The target, the putative mRNA interferase YoeB from Bacteroidota, presents a surface of mixed chemistry. Phenylalanines, a methionine and a leucine form a hydrophobic patch across strand and helix, bordered by lysines and serines. A binder must cover the nonpolar atoms while leaving the charged ones either paired or in water. Here that task falls to a nanobody. All structures and binding effects described below are computed, not measured.

Target sequence: MSFGFTSQFKKDFKKLKSENSKLSSKVMELLFSIEDCLNRPLEGIGQPELLKGNLARCYSRRINQKHRLIYTYSSKDKIELISCYGHYSDK

Starting nanobody: QVQLQESGGGLVQAGGSLRLSCAASGSISDAWFMTWYRQAPGKQREWVATMSDDGDVVYASSVEGRFTLSRDNAKNTVYLQMNSLKPEDTAVYYCNLFIEGRFYWGQGTQVTVSS

Predicted starting complex, target first:
């Protein structure tokens, strides 16, 4: 299994680290849980859910009350990390 | 592929110190994260400390002030200095590196702290 990164995810991750470096560590725990739950995408930490609407192929996991990790499966063993700063319903 | 080997674990009395090493078979200079986890019997794996690629380190509150994470890029080795050890620090300690979108894990090293 491998993870790809969007440029948005990289920018977001730096913002999380600047805000509180424990948030960036939480992201790493979420990635470990995603890898550990490869065949069970709605299991693991962070209350994983499958999103709807314009994010319908994306999954979400909670980093904290404010922030979400957004990702998608680009193949059965490859994951694209899309964003990790803020909440997807915010504009 | 990068292989990791932890060492430096053992049996130590409370208040003692240990230094764990995690030797990588390849370069760690491109690692995005270098992390130590621990797992006690019958418990979930617990995050201990993470160093990000810019050298900043974050510690779990249970170990902050007692543990120090460091690296030596020339030796491709990550270290965890553990001071003022307590019985609740007893666990298998795992090194984890996140390099180029992949996680690499060692097999773990046992740390046992007697009272």
């Amino acid at each position: 299994m491998s993870f790809g990164f969007t440029s948005q995810f990289k920018k977001d991750f730096k913002k999380l680290k600047s805000e509180n470096s424990k948030l960036s560590s939480k992201v790493m725990e979420l990635l470990f849980s995603i890898e550990d739950c490869l065949n069970r995408p709605l299991e693991g930490i962070g209350q994983p859910e499958l999103l709807k609407g314009n994010l319908a192929r994306c999954y979400s996991r909670r980093i904290n009350q404010k922030h979400r990790l957004i990702y998608t499966y680009s193949s059965k063993d490859k994951i694209e990390l899309i964003s990790c700063y803020g909440h997807y319903s915010d504009k | 592929q990068v292989q990791l080997q932890e060492s430096g674990g053992g049996l130590v009395q409370a208040g003692g110190s240990l230094r764990l090493s995690c030797a990588a078979s390849g370069s760690i200079s491109d690692a995005w994260f270098m992390t130590w986890y621990r797992q006690a019997p019958g418990k979930q794996r617990e995050w201990v400390a993470t160093m990000s690629d810019d050298g900043d380190v974050v510690y779990a509150s249970s170990v902050e002030g007692r543990f120090t994470l460091s690296r030596d890029n020339a030796k491709n080795t990550v270290y965890l200095q553990m001071n003022s050890l307590k019985p609740e620090d007893t666990a298998v300690y795992y090194c984890n590196l996140f390099i180029e979108g992949r996680f690499y894990w060692g097999q773990g090293t046992q740390v046992t702290v007697s009272s």

Residues are numbered sequentially along each chain, with no antibody numbering scheme. In the starting model, the binder's Trp32 and Phe33 in CDR1 and Phe98 and Phe103 in CDR3 cover the patch. Its Ser52 and Asp54 in CDR2 engage target Lys17, and its Gly101 makes a backbone hydrogen bond with target Phe3.

R102Y, in CDR3, appears detrimental to predicted binding. Arginine and tyrosine both lie against target Ser2, while the binder's framework Arg45 loses contact with target Phe32. The mutation removes a positive charge and adds a rigid ring, but the local contacts offer no clear reason for the decline.

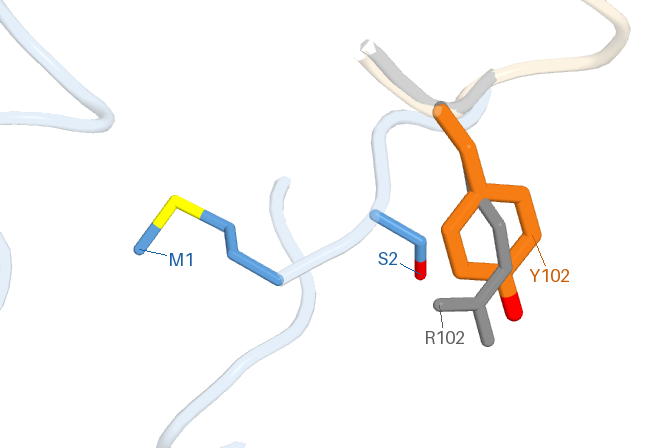
R102Y beside target Met1 and Ser2, with the old side chain in gray, the new one in orange and target residues in blue. Each close-up shows one of several predicted models, with close polar atoms joined by dashes; the text counts only contacts that most of the models share.

Per the model, binding after R102H moves neither up nor down relative to the starting design. Histidine keeps the contact with target Ser2. A full positive charge therefore seems unnecessary here, and a ring as such is tolerated. Arginine stays.

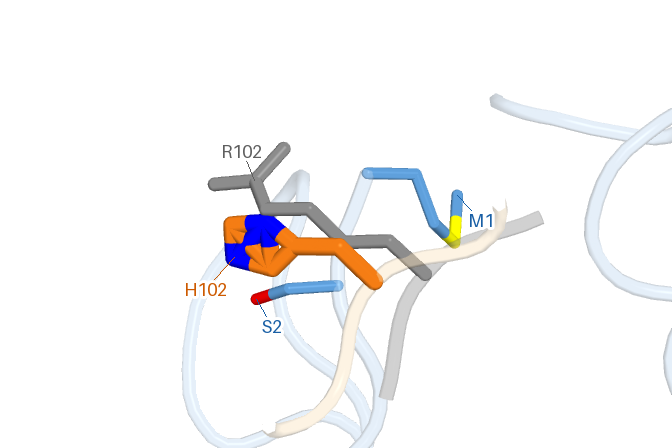
R102H beside target Met1 and Ser2.

The modelled interaction of the mutant with S52L in CDR2 and F103L in CDR3 loses strength against the starting design. The binder's Phe103 reaches target Phe3, Met28, Leu31, Phe32 and Glu35, whereas leucine only grazes Met1 and Glu35. Leu52 gives up serine's hydrogen bond to target Lys17 for nonpolar contact with that lysine and Phe13. Either the vacated patch or the lost bond could be responsible.

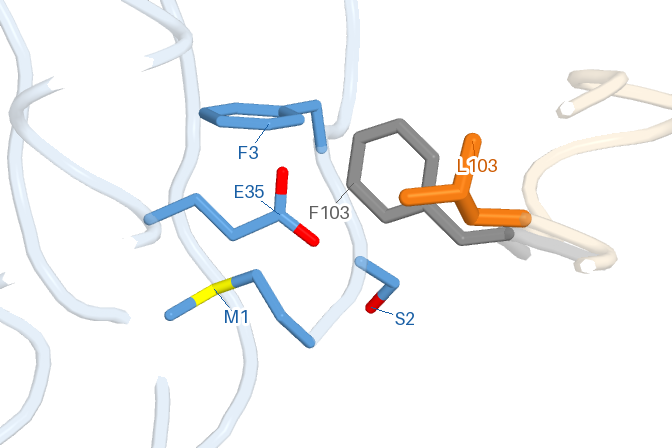
F103L with target Met1, Ser2, Phe3 and Glu35, the old binder superimposed on the new pose.

As I read the prediction, W32F in CDR1 is a gain for binding. Tryptophan touches target Phe5, Phe9, Lys10 and Phe13, while phenylalanine keeps only Phe5 and Phe13, and the binder's Thr35 now meets target Met28. The smaller ring may seat more comfortably among the target's aromatics, although the contacts alone do not show why. This mutant becomes the best design so far.

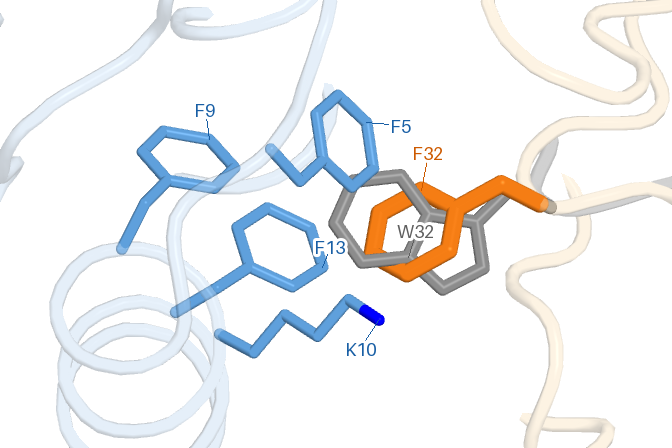
W32F among target Phe5, Phe9, Lys10 and Phe13.

S52A with Y59W, both in CDR2, appears detrimental to binding in the calculation. Alanine still touches target Lys17 but lacks the hydroxyl that hydrogen-bonded to it. Tyr59 only brushes target Lys22, and tryptophan finds no lasting partner. The missing hydrogen bond is a plausible cause, though the mutations are not tested separately.

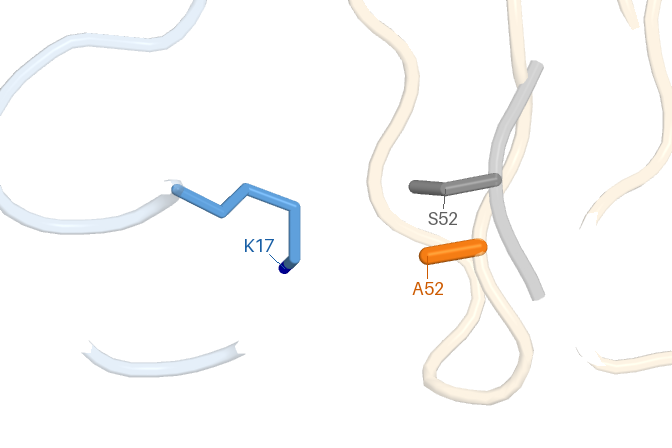
S52A next to target Lys17.

Per the model, binding after N96D in CDR3 moves sharply downward from the best design so far. Asparagine rests against target Phe32, and with aspartate the complex can no longer be placed reliably. The side chains are almost the same shape, which points to charge: a carboxylate is costly to strip of water, and a phenyl ring offers little in return.

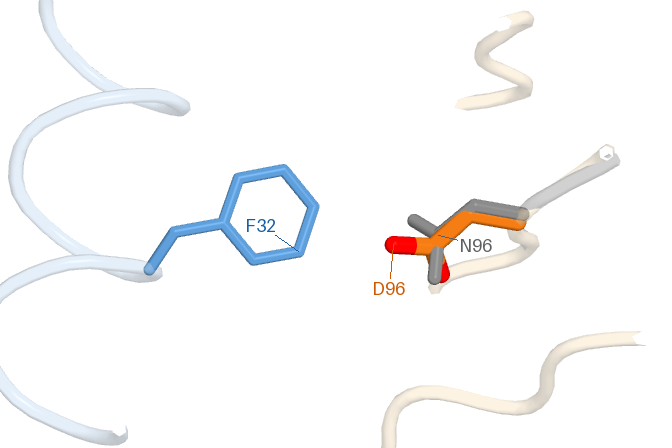
N96D near target Phe32, the mutant superimposed on the earlier design's pose.

The predicted interaction of the mutant with T35Q in CDR1 and F103Y in CDR3 loses much strength against the best design so far. Beforehand, Thr35 touches target Met28, and Phe103 sits among target Phe3, Leu31 and Phe32. The mutant's pose is too uncertain to assign contacts. Both mutations push polar groups toward hydrophobic surface, and either might be the obstacle.

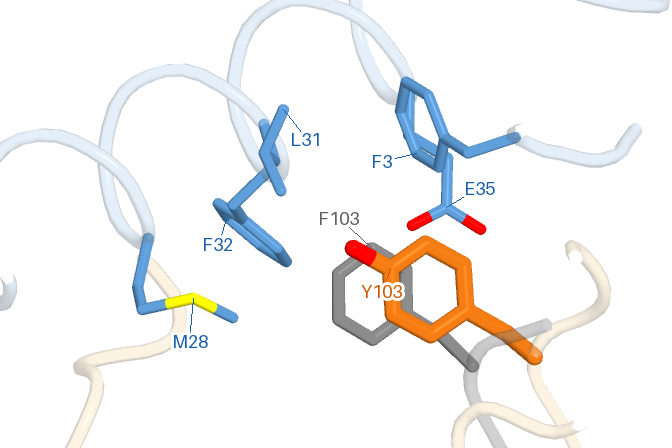
F103Y with target Phe3, Met28, Leu31, Phe32 and Glu35.

To my eye, the calculation makes V58S in CDR2 a gain for binding. Valine lies against target Ser21 and Lys22, while serine turns to Lys17 and hydrogen-bonds with it, as the binder's Ser52 and Asp54 give up their bonds to that lysine. The binder's Phe32 also gains target Lys10 and Lys14. A small hydroxyl probably suits this polar border better than a branched hydrocarbon. Ser58 joins Phe32 in the best design so far.

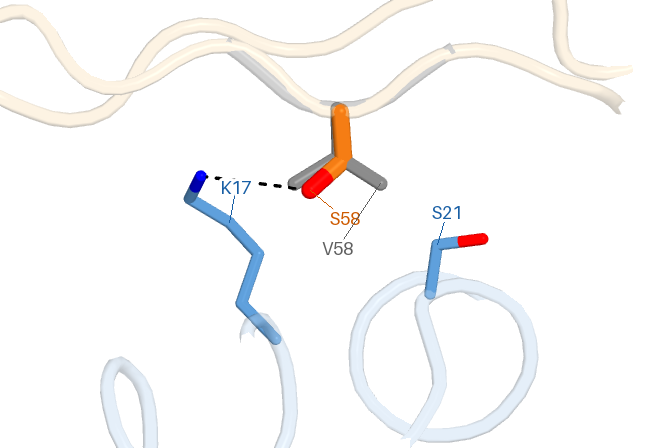
V58S with target Lys17 and Ser21, the old binder superimposed on the new pose.

F103M appears strongly detrimental to computed binding. Methionine reaches the same target residues as phenylalanine, namely Phe3, Leu31 and Phe32. Farther away, the binder's Asp56 and Ser58 lose hydrogen bonds to target Lys17, while its Asp54 regains a salt bridge there. Having the same neighbors need not mean fitting equally well, and a flexible chain may be a poor substitute for a flat, rigid ring.

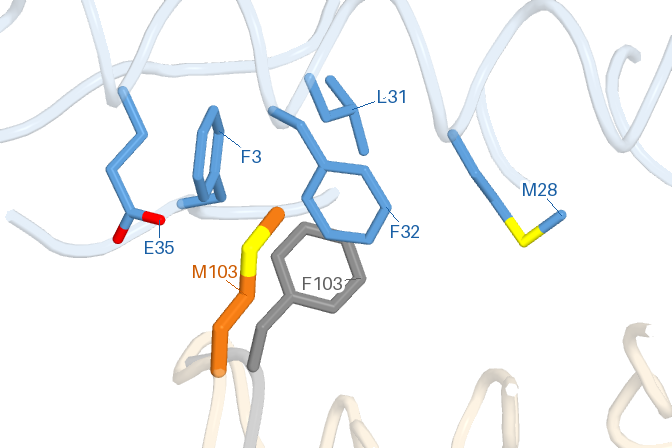
F103M with target Phe3, Met28, Leu31, Phe32 and Glu35.

Per the model, binding after T35F in CDR1 and G101L in CDR3 falls far below that of the best design so far. Thr35 has only slight contact with target Met28, and Gly101 bonds to the backbone of target Phe3. No dependable pose emerges for the mutant. Added bulk at either position could prevent a close approach, but the pair cannot be disentangled.

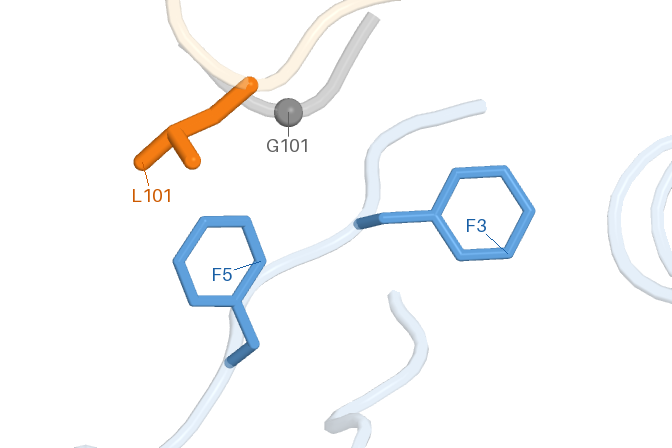
G101L beside target Phe3 and Phe5.

The computed interaction of the F103W mutant loses a great deal of strength against the best design so far. Tryptophan keeps target Phe3, Leu31 and Phe32 and adds Met28, yet the binder's Phe32 and Asp54 both lose target Lys14. The larger ring may force the rest of the interface to shift. With methionine also faring poorly, this position seems to select for shape as well as hydrophobicity.

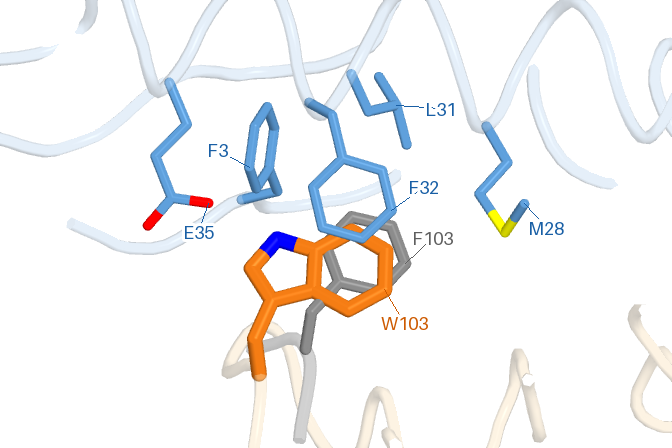
F103W with target Phe3, Met28, Leu31, Phe32 and Glu35.

On my reading of the model, D53S in CDR2 is a non-event for binding. Aspartate forms a salt bridge with target Lys14, and serine makes no persistent contact. New bridges from the binder's Asp54 to target Lys17 and its Glu64 to target Lys22 may compensate. Exposed ion pairs often contribute little, since water competes for both charges. Aspartate is retained.

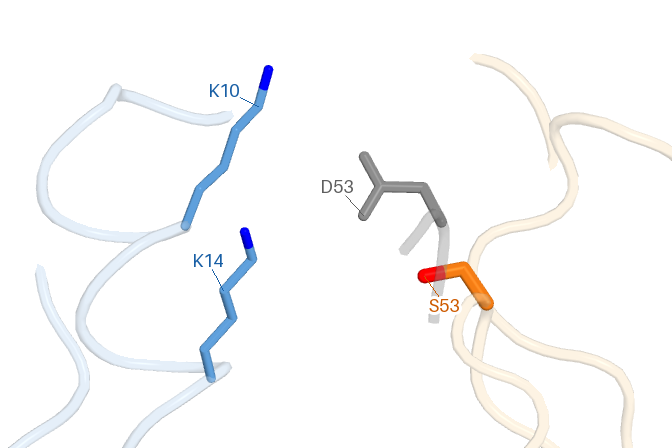
D53S near target Lys10 and Lys14.

D53W in CDR2 with F98L in CDR3 appears strongly beneficial to predicted binding. In place of the salt bridge to target Lys14, tryptophan spreads over Lys10, Phe13 and Lys14, where an indole can exploit both the aromatic ring and the lysines' hydrocarbon stems. Leu98 keeps target Phe5 but releases Phe3. The binder's Phe32 trades target Phe13 and Lys14 for Phe9, and its Ser52 again bonds to target Lys17. The new packing is an attractive explanation, but the credit belongs to the pair, and both mutations enter the best design so far.

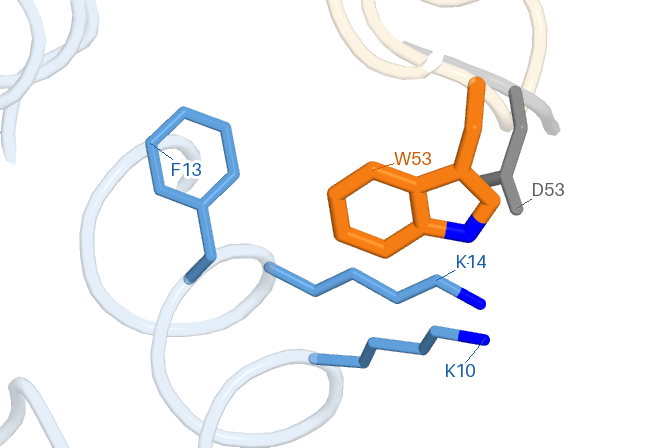
D53W with target Lys10, Phe13 and Lys14.

Per the model, binding after F32Y in CDR1 and G101D in CDR3 drops steeply from the best design so far. The binder's Phe32 touches target Phe5, Phe9 and Lys10, while tyrosine holds only Phe5. Asp101 rests on target Ser2, and the backbone hydrogen bond to Phe3 is gone. A hydroxyl in the aromatic cluster and an unpaired strand edge could each be costly.

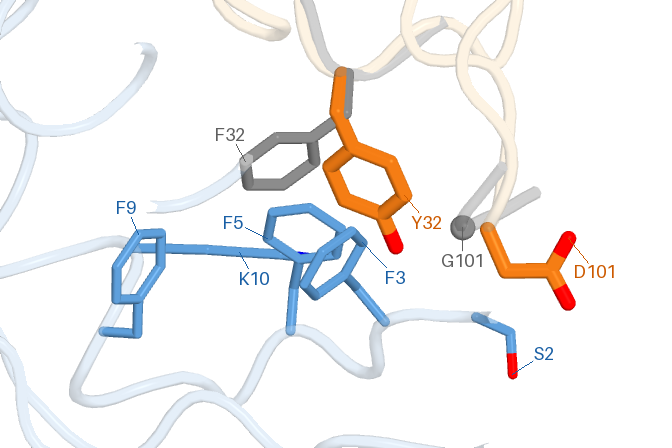
G101D and F32Y with target Ser2, Phe3, Phe5, Phe9 and Lys10.

The modelled interaction of the mutant with S52W in CDR2 and N96I in CDR3 is far weaker than that of the best design so far. Trp52 exchanges the hydrogen bond to target Lys17 for contact with Phe13, Lys17, Ser24 and Met28, and the binder's Ser58 loses its hold on target Ser21 and Ser24. Ile96 touches target Phe32, as asparagine does. Crowding of the polar border by tryptophan is a reasonable guess, though isoleucine may share the blame.

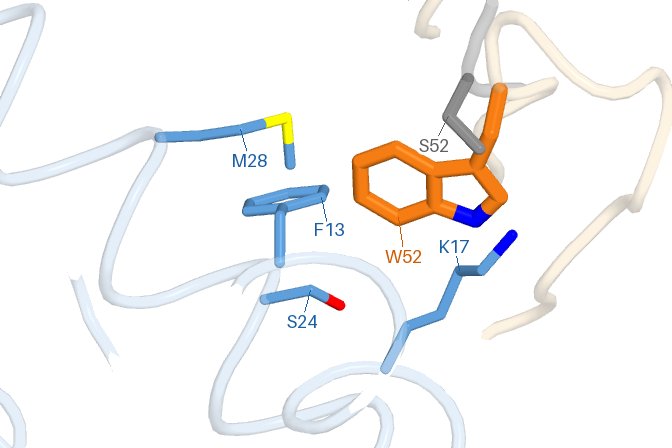
S52W with target Phe13, Lys17, Ser24 and Met28.

The way I see the prediction, G101R is a non-event for binding. Arginine preserves the backbone hydrogen bond to target Phe3, lies against Ser2 and Phe3, and adds a salt bridge to Glu80. The position can thus accept a long side chain with the backbone pairing intact, but the extra ion pair brings no evident benefit. Glycine stays.

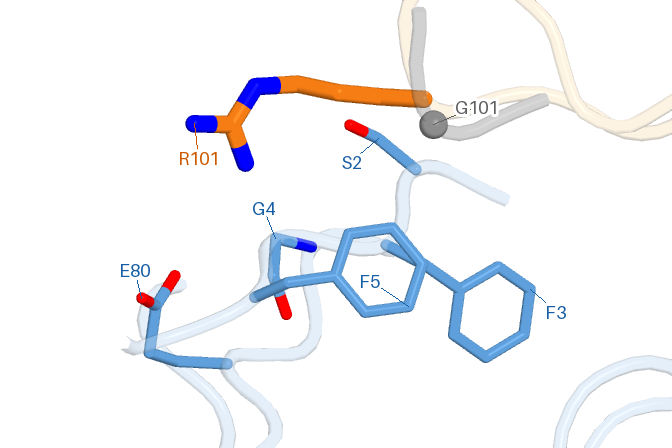
G101R with target Ser2, Phe3, Gly4, Phe5 and Glu80.

The best design overall carries W32F, D53W, V58S and F98L. Its interface is modelled with confidence, and it is predicted to bind far better than the starting nanobody.

Final sequence: QVQLQESGGGLVQAGGSLRLSCAASGSISDAFFMTWYRQAPGKQREWVATMSWDGDVSYASSVEGRFTLSRDNAKNTVYLQMNSLKPEDTAVYYCNLLIEGRFYWGQGTQVTVSS

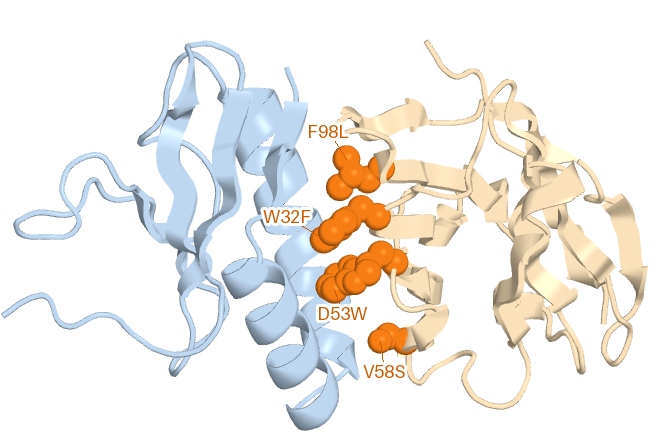
The final complex, with the target in pale blue, the binder in pale orange and the side chains that differ from the start as orange spheres.

The predictions favor a binder that covers this target's hydrophobic patch with closely fitted side chains. Binder position 103 prefers phenylalanine against target Phe3, Met28, Leu31 and Phe32, and every mutant replacing it fares worse. Position 32 favors phenylalanine over tryptophan beside target Phe5 and Phe9. Trp53, across target Lys10, Phe13 and Lys14, is favored together with Leu98 on target Phe5. The binder's Phe33 and framework Tyr37, Trp47 and Trp105 also contribute contacts, but are untested.

At the polar border, the predictions favor serine at binder position 58 and support keeping Ser52, which joins Asp54 and Asp56 around target Lys17. At the strand edge they support preserving the backbone bond from position 101 to target Phe3, with glycine or arginine, followed by arginine or histidine rather than tyrosine at 102. They argue against a negative charge at position 96 and, less certainly because the mutations come in pairs, against enlarging position 35 or adding hydroxyls to the rings at 32 and 103. Extra contacts or salt bridges alone do not ensure stronger predicted binding.